# Antibody Fv variants against a bacterial PIN domain-containing protein

Target, a bacterial PIN domain-containing protein: MKQKIYIETSVISYLVANTSKDLVIAAHQASTVDMWNQIDEFDVFISDMVIQESSRGDKKQSCDRLNKLKNIPALKIDDEAKKLAKALLDGKAIPEKCPEDALHISVAAINGIDVIITWNFKHINNPFTRKMIRTIIESKGIVCPEICSPEELIGENL

Starting Fv, numbered sequentially along each chain: VH: EVQLVQSGAEVKKPGASVKVSCKASGYTSDAAVTHWVRQAPGQGLEWIGGILPPLGKTYYRRKFQGRVTMTADTSTSTVYMELSSLRSEDTAVYYCAREELDDDTGAVYLAYWGQGTLVTVSS VL: DVQVTQSPSSLSASVGDRVTITCRSSQSTNDLGLKSYLSWYLHKPGKAPQLLIYDASTRASGVPDRFSGSGSGTDFTLTISSLQPEDFATYYCLQQSLTSLTFGQGTKVEIK

Predicted complex (target, then binder):
Amino acid sequence: MKQKIYIETSVISYLVANTSKDLVIAAHQASTVDMWNQIDEFDVFISDMVIQESSRGDKKQSCDRLNKLKNIPALKIDDEAKKLAKALLDGKAIPEKCPEDALHISVAAINGIDVIITWNFKHINNPFTRKMIRTIIESKGIVCPEICSPEELIGENL
Amino acid sequence: EVQLVQSGAEVKKPGASVKVSCKASGYTSDAAVTHWVRQAPGQGLEWIGGILPPLGKTYYRRKFQGRVTMTADTSTSTVYMELSSLRSEDTAVYYCAREELDDDTGAVYLAYWGQGTLVTVSS
Amino acid sequence: DVQVTQSPSSLSASVGDRVTITCRSSQSTNDLGLKSYLSWYLHKPGKAPQLLIYDASTRASGVPDRFSGSGSGTDFTLTISSLQPEDFATYYCLQQSLTSLTFGQGTKVEIK
Repeated sequence: MKQKIYIETSVISYLVANTSKDLVIAAHQASTVDMWNQIDEFDVFISDMVIQESSRGDKKQSCDRLNKLKNIPALKIDDEAKKLAKALLDGKAIPEKCPEDALHISVAAINGIDVIITWNFKHINNPFTRKMIRTIIESKGIVCPEICSPEELIGENL
Repeated sequence: EVQLVQSGAEVKKPGASVKVSCKASGYTSDAAVTHWVRQAPGQGLEWIGGILPPLGKTYYRRKFQGRVTMTADTSTSTVYMELSSLRSEDTAVYYCAREELDDDTGAVYLAYWGQGTLVTVSS
Repeated sequence: DVQVTQSPSSLSASVGDRVTITCRSSQSTNDLGLKSYLSWYLHKPGKAPQLLIYDASTRASGVPDRFSGSGSGTDFTLTISSLQPEDFATYYCLQQSLTSLTFGQGTKVEIK
């Protein structure tokens, strides 16, 4: 049975962006492409938040991002997901000024996603934030997804 | 300048289906949603649904779910709206409208409208 | 299920009058980062709707200065500072998100 993964918007942005002159960012872009080339190994999901965020900005780049999302099922952000997102904000796992980051996590958790894939180290994929996210989600009786980068996802296949 | 040209007026019997086309000319962004909006006689504007062609994603107002199908043919820059199981209350002028996006703010709005297609449902 | 209510449903006015139309939504234009946008349209019989204001307050290209929009959250206003003969029409607000569009019921502005 394929693992269910949720692709957070930063992954799509790295996938279509012009190669950065910053070596760290360029390496992350390359590992994103590598993960994308293996994407058929997984059951892949996005949400309406990913679509909204991917449609913003420069029209050419947004078109490129949206084209990568073709045929990927979008999870519905319902009242249950919003309630869990509020719990993440109230519990200080996610900054109150960044509710969209909480929505990514909550919609994935409510829908039984196995792994959230993201480059958002600042607000999502860091050790302290992951610990707080897990504590809050599991306190609600929900199985908490793993959270990792594209590089971490494909590390087993290296 | 973007122009939206719709197919011509239709007369249908109750229970039939109608398919209205909306062809864009001039440059348009592939990322733009095309919406369908109708106005029945003596009534206001009513959103039916929209299609985001790059994803093939459709969004329908609940009232029309199960009776409406929207498709896109990107090779001809044409969007279609098909409404089935027609009733007399479906008599309306049907408009297509194309989304535009403000690059600075990300705001969306309906910048371009087709000329309208009168669909008359009568026995 | 977003609901959008305009007030008034109709009004009678003379050329030169100041006209104010309000629009109230059941949902904020920013709901946990799920954005929606409030815009205003003019609609005359036999013609397609015409964009006037988007993002609550931004005037569309070619729209006269007498049209202005304001508001945030759930409460929005369209103002016509000095009504002109071509402004007799029906006005609609629209709350637009990725997944749904909801028009107000319309406000008919008629000549007194």

Every structure and binding outcome below was computed, and none was measured in an experiment.

## CDR-L1 and the neighboring loops

Round 1. According to the prediction, light-chain G33Y made the binder no better or worse at holding the target. Glycine had formed a backbone hydrogen bond to target Q52, whereas tyrosine lay against target K82, A85, K86 and L103. Meanwhile, light-chain L32 lost target K82 and K86, and light-chain D31 lost its salt bridge, so the ring may simply have displaced its neighbors. The starting design remained the incumbent.

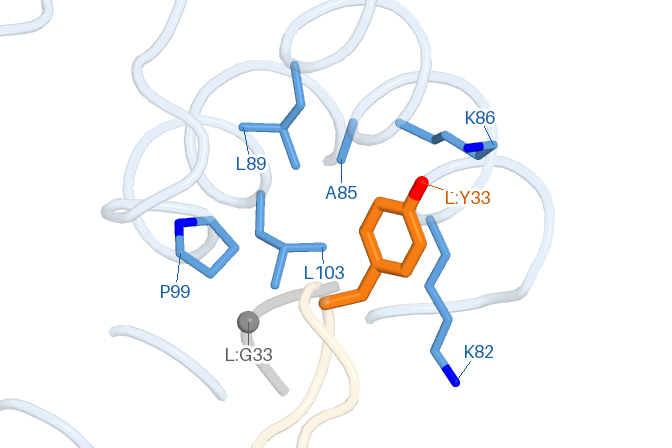
Light-chain G33Y near target K82, A85, K86 and L103, with the old binder laid onto the new pose, the old side chain gray, the new one orange and target residues blue. The close-ups each come from a single predicted structure, whose polar contacts are dashed; the text follows the consensus of the predictions, so the two can differ.

Round 2. Heavy-chain E100S gave a binder predicted to be on par with the incumbent. This CDR-H3 glutamate had only grazed target K59, and serine made no lasting contact, suggesting that there was little to lose in this background. E100 was retained.

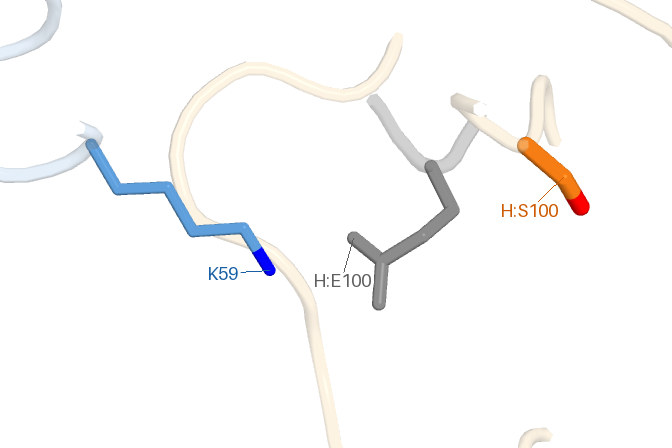
Heavy-chain E100S beside target K59.

Round 3. Adding light-chain L32N, L34V and L98T was expected to make binding far weaker. In CDR-L1, L32 had packed against target K82, K86, P99 and L103, and L34 against target M49, I77 and L103. In CDR-L3, L98 had covered target D48 and I51. The variant could not be placed reliably on the target. Shorter or more polar side chains plausibly removed too much hydrophobic surface, though no single substitution could be blamed. None was kept.

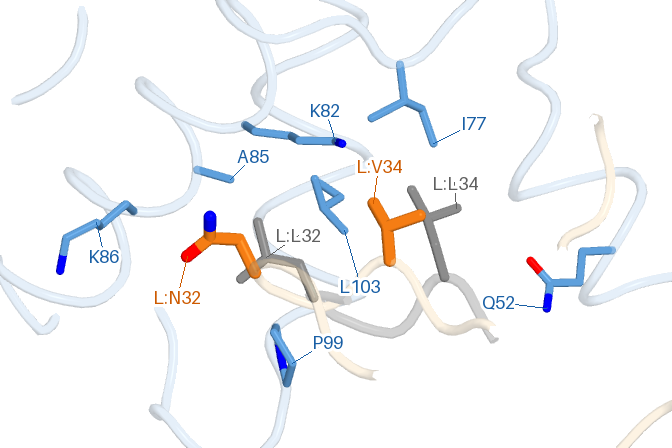
Light-chain L32N and L34V with target I77, K82, K86, P99 and L103.

Round 4. By the prediction, heavy-chain Y59L with light-chain L32K and G33E made the binder far worse at holding the target. Heavy-chain Y59 had only brushed target D48 and I51, while the light-chain pair had supplied helix packing and the backbone bond to target Q52. No trustworthy pose emerged. A lysine facing target K82 and K86 may have been repelled, but the substitutions were not separated. The incumbent stood.

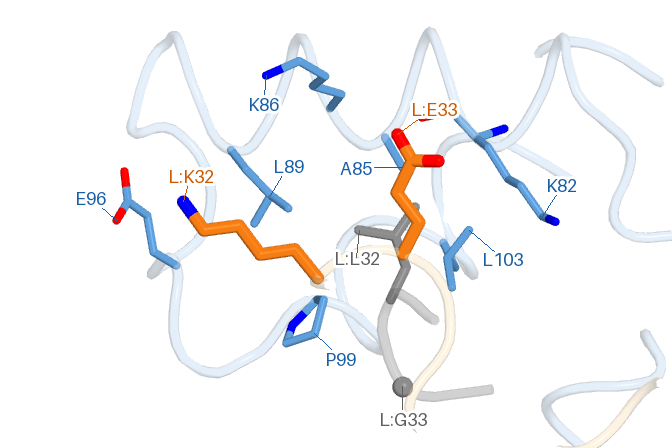
Light-chain L32K and G33E with target K82, K86, E96, P99 and L103.

## Hydrophobic patches around target L66 and M49

Round 5. With heavy-chain P54I, the model indicated a better binder than the incumbent. The CDR-H2 proline had skimmed target L66, N67 and K70, whereas isoleucine settled against target C63, L66 and N67. Heavy-chain L55 also gained packing on target K70, although light-chain G33 lost its bond to target Q52. The branched hydrophobic side chain probably covered this helix face more fully than proline's compact ring. P54I was carried forward.

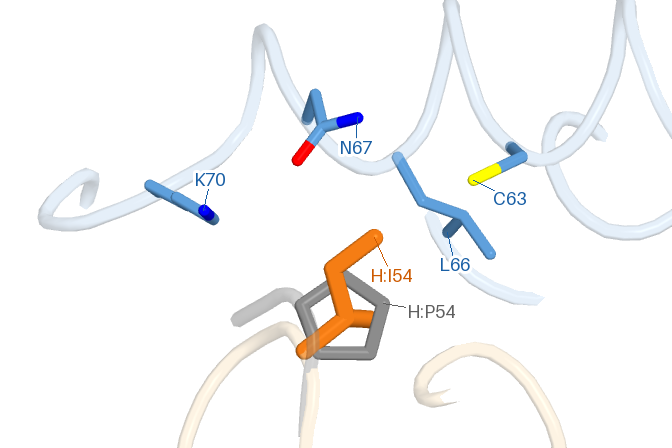
Heavy-chain P54I with target C63, L66, N67 and K70.

Round 6. Adding light-chain L34K was predicted to weaken binding. Leucine had rested on target M49 and I77, but lysine found no stable partner, and light-chain L98 lost target I51. A new salt bridge from heavy-chain K57 to target D48 did not compensate. The nonpolar patch likely offered a charged group nothing in exchange for shedding water. L34 stayed.

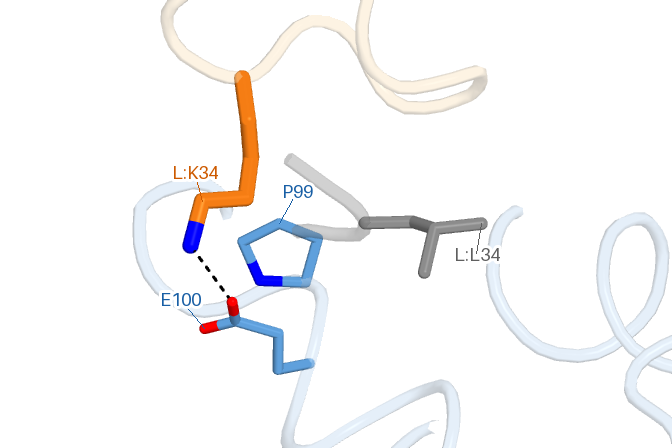
Light-chain L34K with target P99 and E100, the old binder laid onto the new pose.

## The target R56 loop and K82 helix

Round 7. According to the prediction, heavy-chain D103E and G106E with light-chain L32Y made the binder better at holding the target. Heavy-chain D103 and G106 had scarcely reached the surface. Now E103 packed against target K59, while E106 lay along target R56, formed a salt bridge with it and hydrogen-bonded to the backbone of target G57. Long acidic side chains seemed to suit this basic stretch.

Light-chain L32 had contacted target K82 and L103 in the incumbent, and tyrosine extended this to K86, L89 and P99. Hydrogen bonds also appeared from heavy-chain Y59 to target D48 and from light-chain G33 to target Q52. All three substitutions were carried forward, with their individual contributions unresolved.

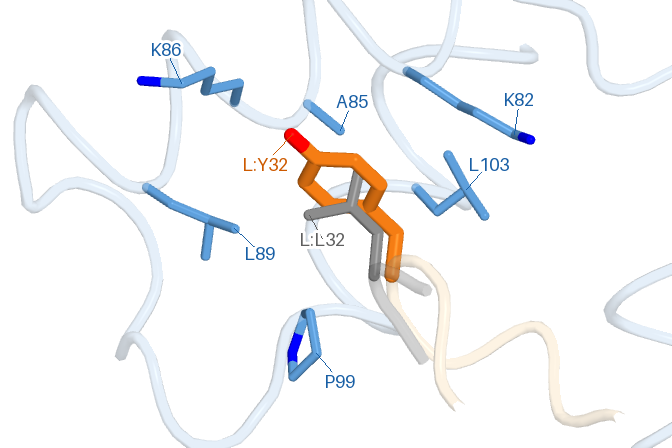
Light-chain L32Y with target K82, K86, L89, P99 and L103.

Round 8. Heavy-chain I54K with light-chain Y32V and L34Y was modelled as a far poorer binder than the incumbent. Heavy-chain K54 still packed against target C63 and L66 and now hydrogen-bonded to N67. Light-chain V32 retained only target L103. Light-chain Y34 hydrogen-bonded to target D48 and the I77 backbone but left M49 and L103. Light-chain D31 also lost target K82, and heavy-chain Y59 lost its bond to target D48. The new polar contacts apparently could not repay these combined losses, and the set was dropped.

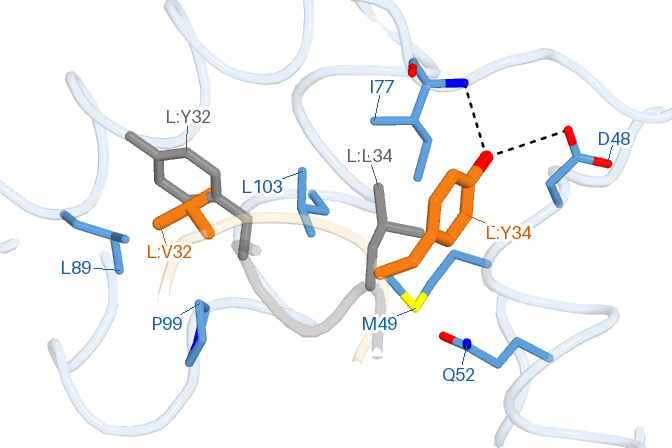
Light-chain Y32V and L34Y with target D48, M49, I77, L89, P99 and L103.

## Target D48 and the surrounding CDRs

Round 9. Adding light-chain T99K was expected to make binding weaker. Threonine had packed against target D48, and lysine replaced that contact with a salt bridge. The cost of desolvating and ordering a long, flexible side chain may have exceeded the gain from pairing charges. T99 was retained.

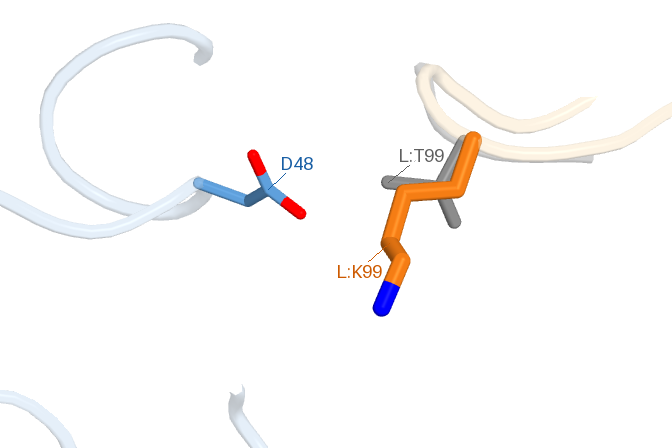
Light-chain T99K beside target D48.

Round 10. In the prediction, heavy-chain A32L and V33F with light-chain Y32L improved the binder's hold on the target. Neither CDR-H1 position made lasting contact before or after. The restored light-chain leucine kept target K82, K86, P99 and L103 but gave up L89. Heavy-chain Y59 gained packing on target D48, while light-chain D31 lost packing on target K82. These contacts did not explain the improvement, although an indirect effect on loop shape was possible. All three substitutions entered the incumbent.

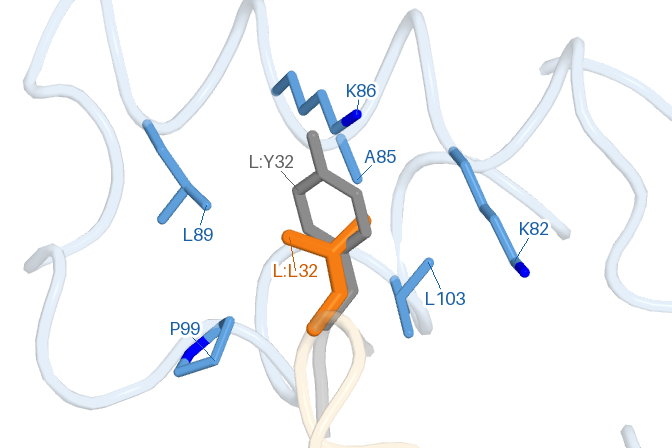
Light-chain Y32L with target K82, K86, L89, P99 and L103.

Round 11. Light-chain L34F left the binder likely on par with the incumbent, as computed. Phenylalanine kept target M49 and I77 and exchanged L103 for D48 and Q52, while light-chain K35 stopped packing against target Q52. The patch appeared to tolerate a larger nonpolar side chain without rewarding it. Leucine stayed.

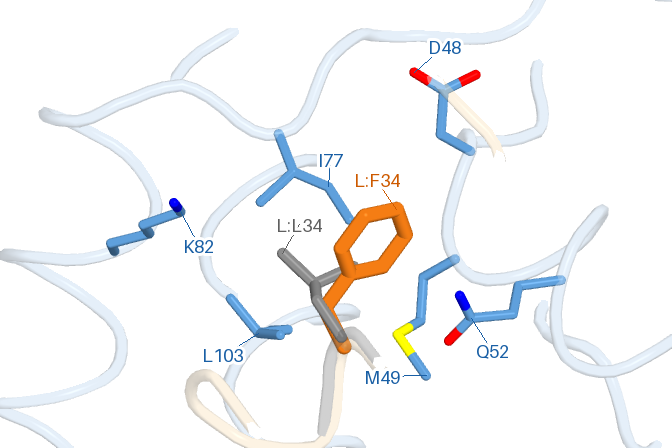
Light-chain L34F with target D48, M49, Q52, I77 and L103.

Round 12. Introducing heavy-chain K57H was predicted to make binding weaker. Lysine had lightly touched target D48 and A74, and histidine was similarly peripheral near target I51, I72 and A74. Such marginal contacts gave no clear explanation, though losing a positive charge near target D48 may have mattered. K57 was kept.

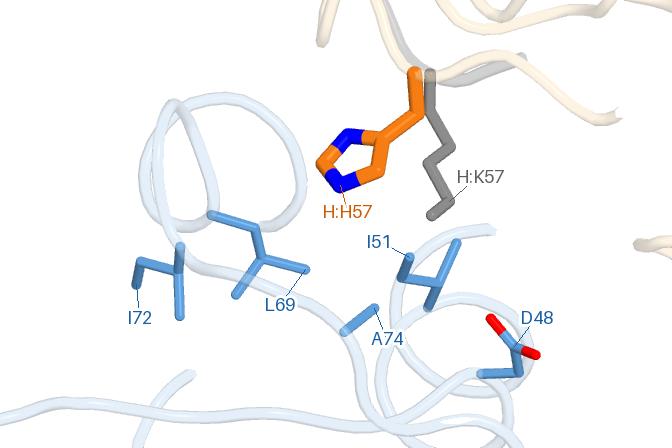
Heavy-chain K57H with target D48, I51, I72 and A74.

Round 13. According to the prediction, light-chain L98K made the binder far worse at holding the target. Leucine had sat against target D48, I51 and Q52, whereas lysine merely grazed target S55. Heavy-chain Y59 and light-chain T99 also lost their packing on target D48. This lone substitution suggested that the leucine supported a whole cluster of contacts, which a positive charge could not do even with an aspartate nearby. The incumbent was unchanged.

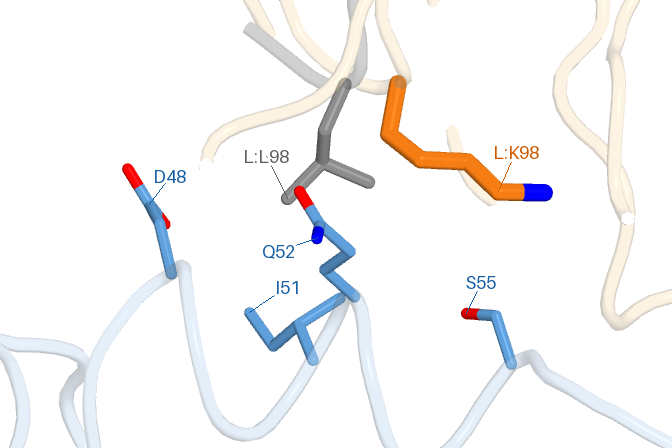
Light-chain L98K with target D48, I51, Q52 and S55.

## Charged edges and the target I51 face

Round 14. Heavy-chain E106D gave a binder predicted to roughly match the incumbent. Aspartate lost the salt bridge to target R56 but preserved the packing there and the bond to the target G57 backbone. Heavy-chain E103 gained a hydrogen bond to the backbone of target K59. Either the salt bridge contributed little or the new bond offset it. E106 remained.

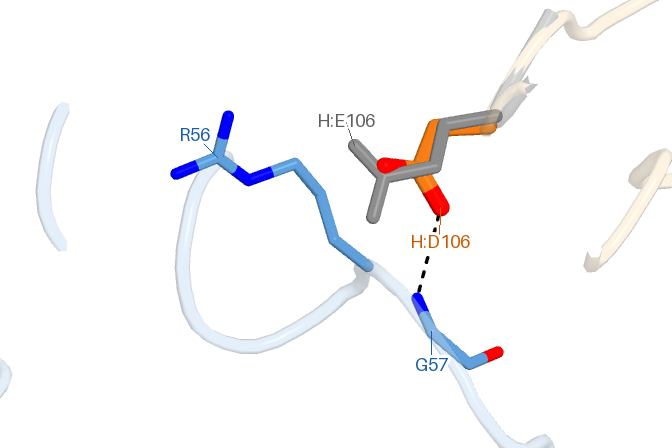
Heavy-chain E106D with target R56 and G57.

Round 15. Adding heavy-chain K57W and E103Y with light-chain L98M was expected to weaken binding. Tryptophan reached target I51, L66 and K70, well beyond lysine's glancing contacts, but heavy-chain I54 came away from target C63, L66 and N67. Heavy-chain Y103 lost the glutamate's contact with target K59. Light-chain M98 kept target I51 while trading D48 and Q52 for S55 and L66. The bulky ring may have shifted CDR-H2, though its effect was not isolated. The set was discarded.

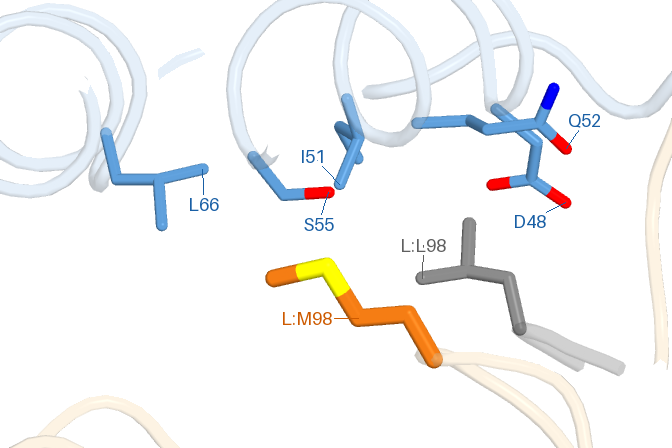
Light-chain L98M with target D48, I51, Q52, S55 and L66.

Round 16. By the prediction, light-chain D31S neither strengthened nor loosened the binder's hold. Aspartate had formed a salt bridge with target K82, and serine made no persistent contact. The ion pair seemed dispensable, as is common where water competes for the charges. D31 was left in place.

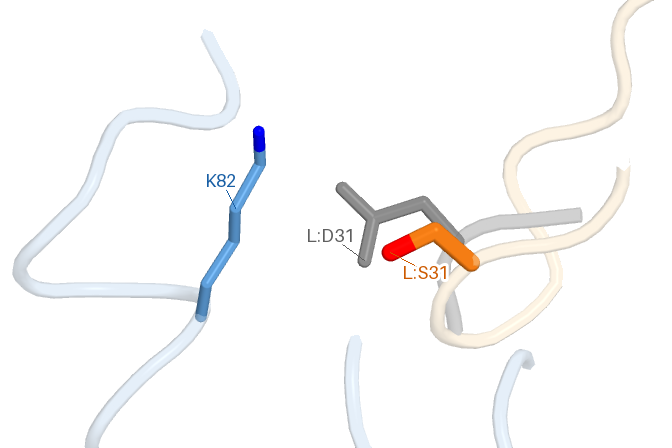
Light-chain D31S beside target K82.

## The whole interface

The best design overall was the incumbent from round 10, predicted to bind far better than the start and modelled with a confident interface. It carried heavy-chain A32L, V33F, P54I, D103E and G106E, and its light chain matched the starting one.

Final Fv: VH: EVQLVQSGAEVKKPGASVKVSCKASGYTSDALFTHWVRQAPGQGLEWIGGILPILGKTYYRRKFQGRVTMTADTSTSTVYMELSSLRSEDTAVYYCAREELDEDTEAVYLAYWGQGTLVTVSS VL: DVQVTQSPSSLSASVGDRVTITCRSSQSTNDLGLKSYLSWYLHKPGKAPQLLIYDASTRASGVPDRFSGSGSGTDFTLTISSLQPEDFATYYCLQQSLTSLTFGQGTKVEIK

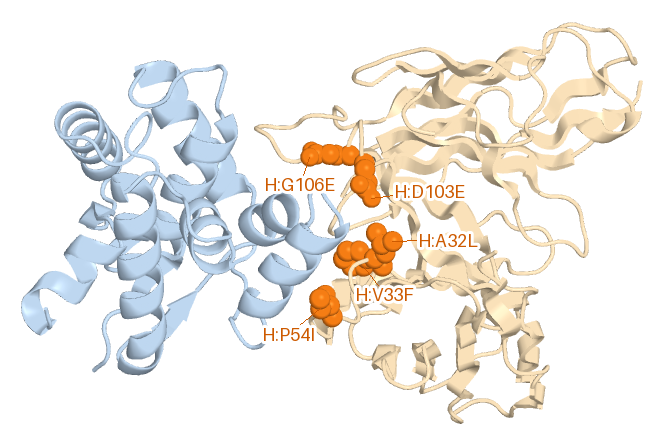
The final complex, with the target pale blue, the binder pale orange and side chains that differ from the start shown as orange spheres.

The predictions favored hydrophobic coverage of the target's helices. In the light chain, that meant leucine at 98 against target D48, I51 and Q52, leucine or phenylalanine at 34 over target M49 and I77, and leucine or tyrosine at 32 among target K82, K86, P99 and L103. Heavy-chain I54 and L55 supplied aliphatic packing around target L66.

Around these contacts, the favored designs placed acidic heavy-chain residues along the target's basic stretch, with glutamate or aspartate at 106 facing target R56 and glutamate at 103 facing target K59. Heavy-chain E100, though replaceable early on, also paired with target K59 in the final model. Near target D48, the preferred arrangement retained heavy-chain K57 and Y59 and the compact light-chain T99.

The predictions disfavored lysine at light-chain 34, 99 and especially 98, histidine at heavy-chain 57, and combinations that shrank the light-chain hydrophobic anchors, made them polar or dislodged heavy-chain I54. Individual salt bridges could be lost at little predicted cost, while variants that gained one at the expense of packing fared worse.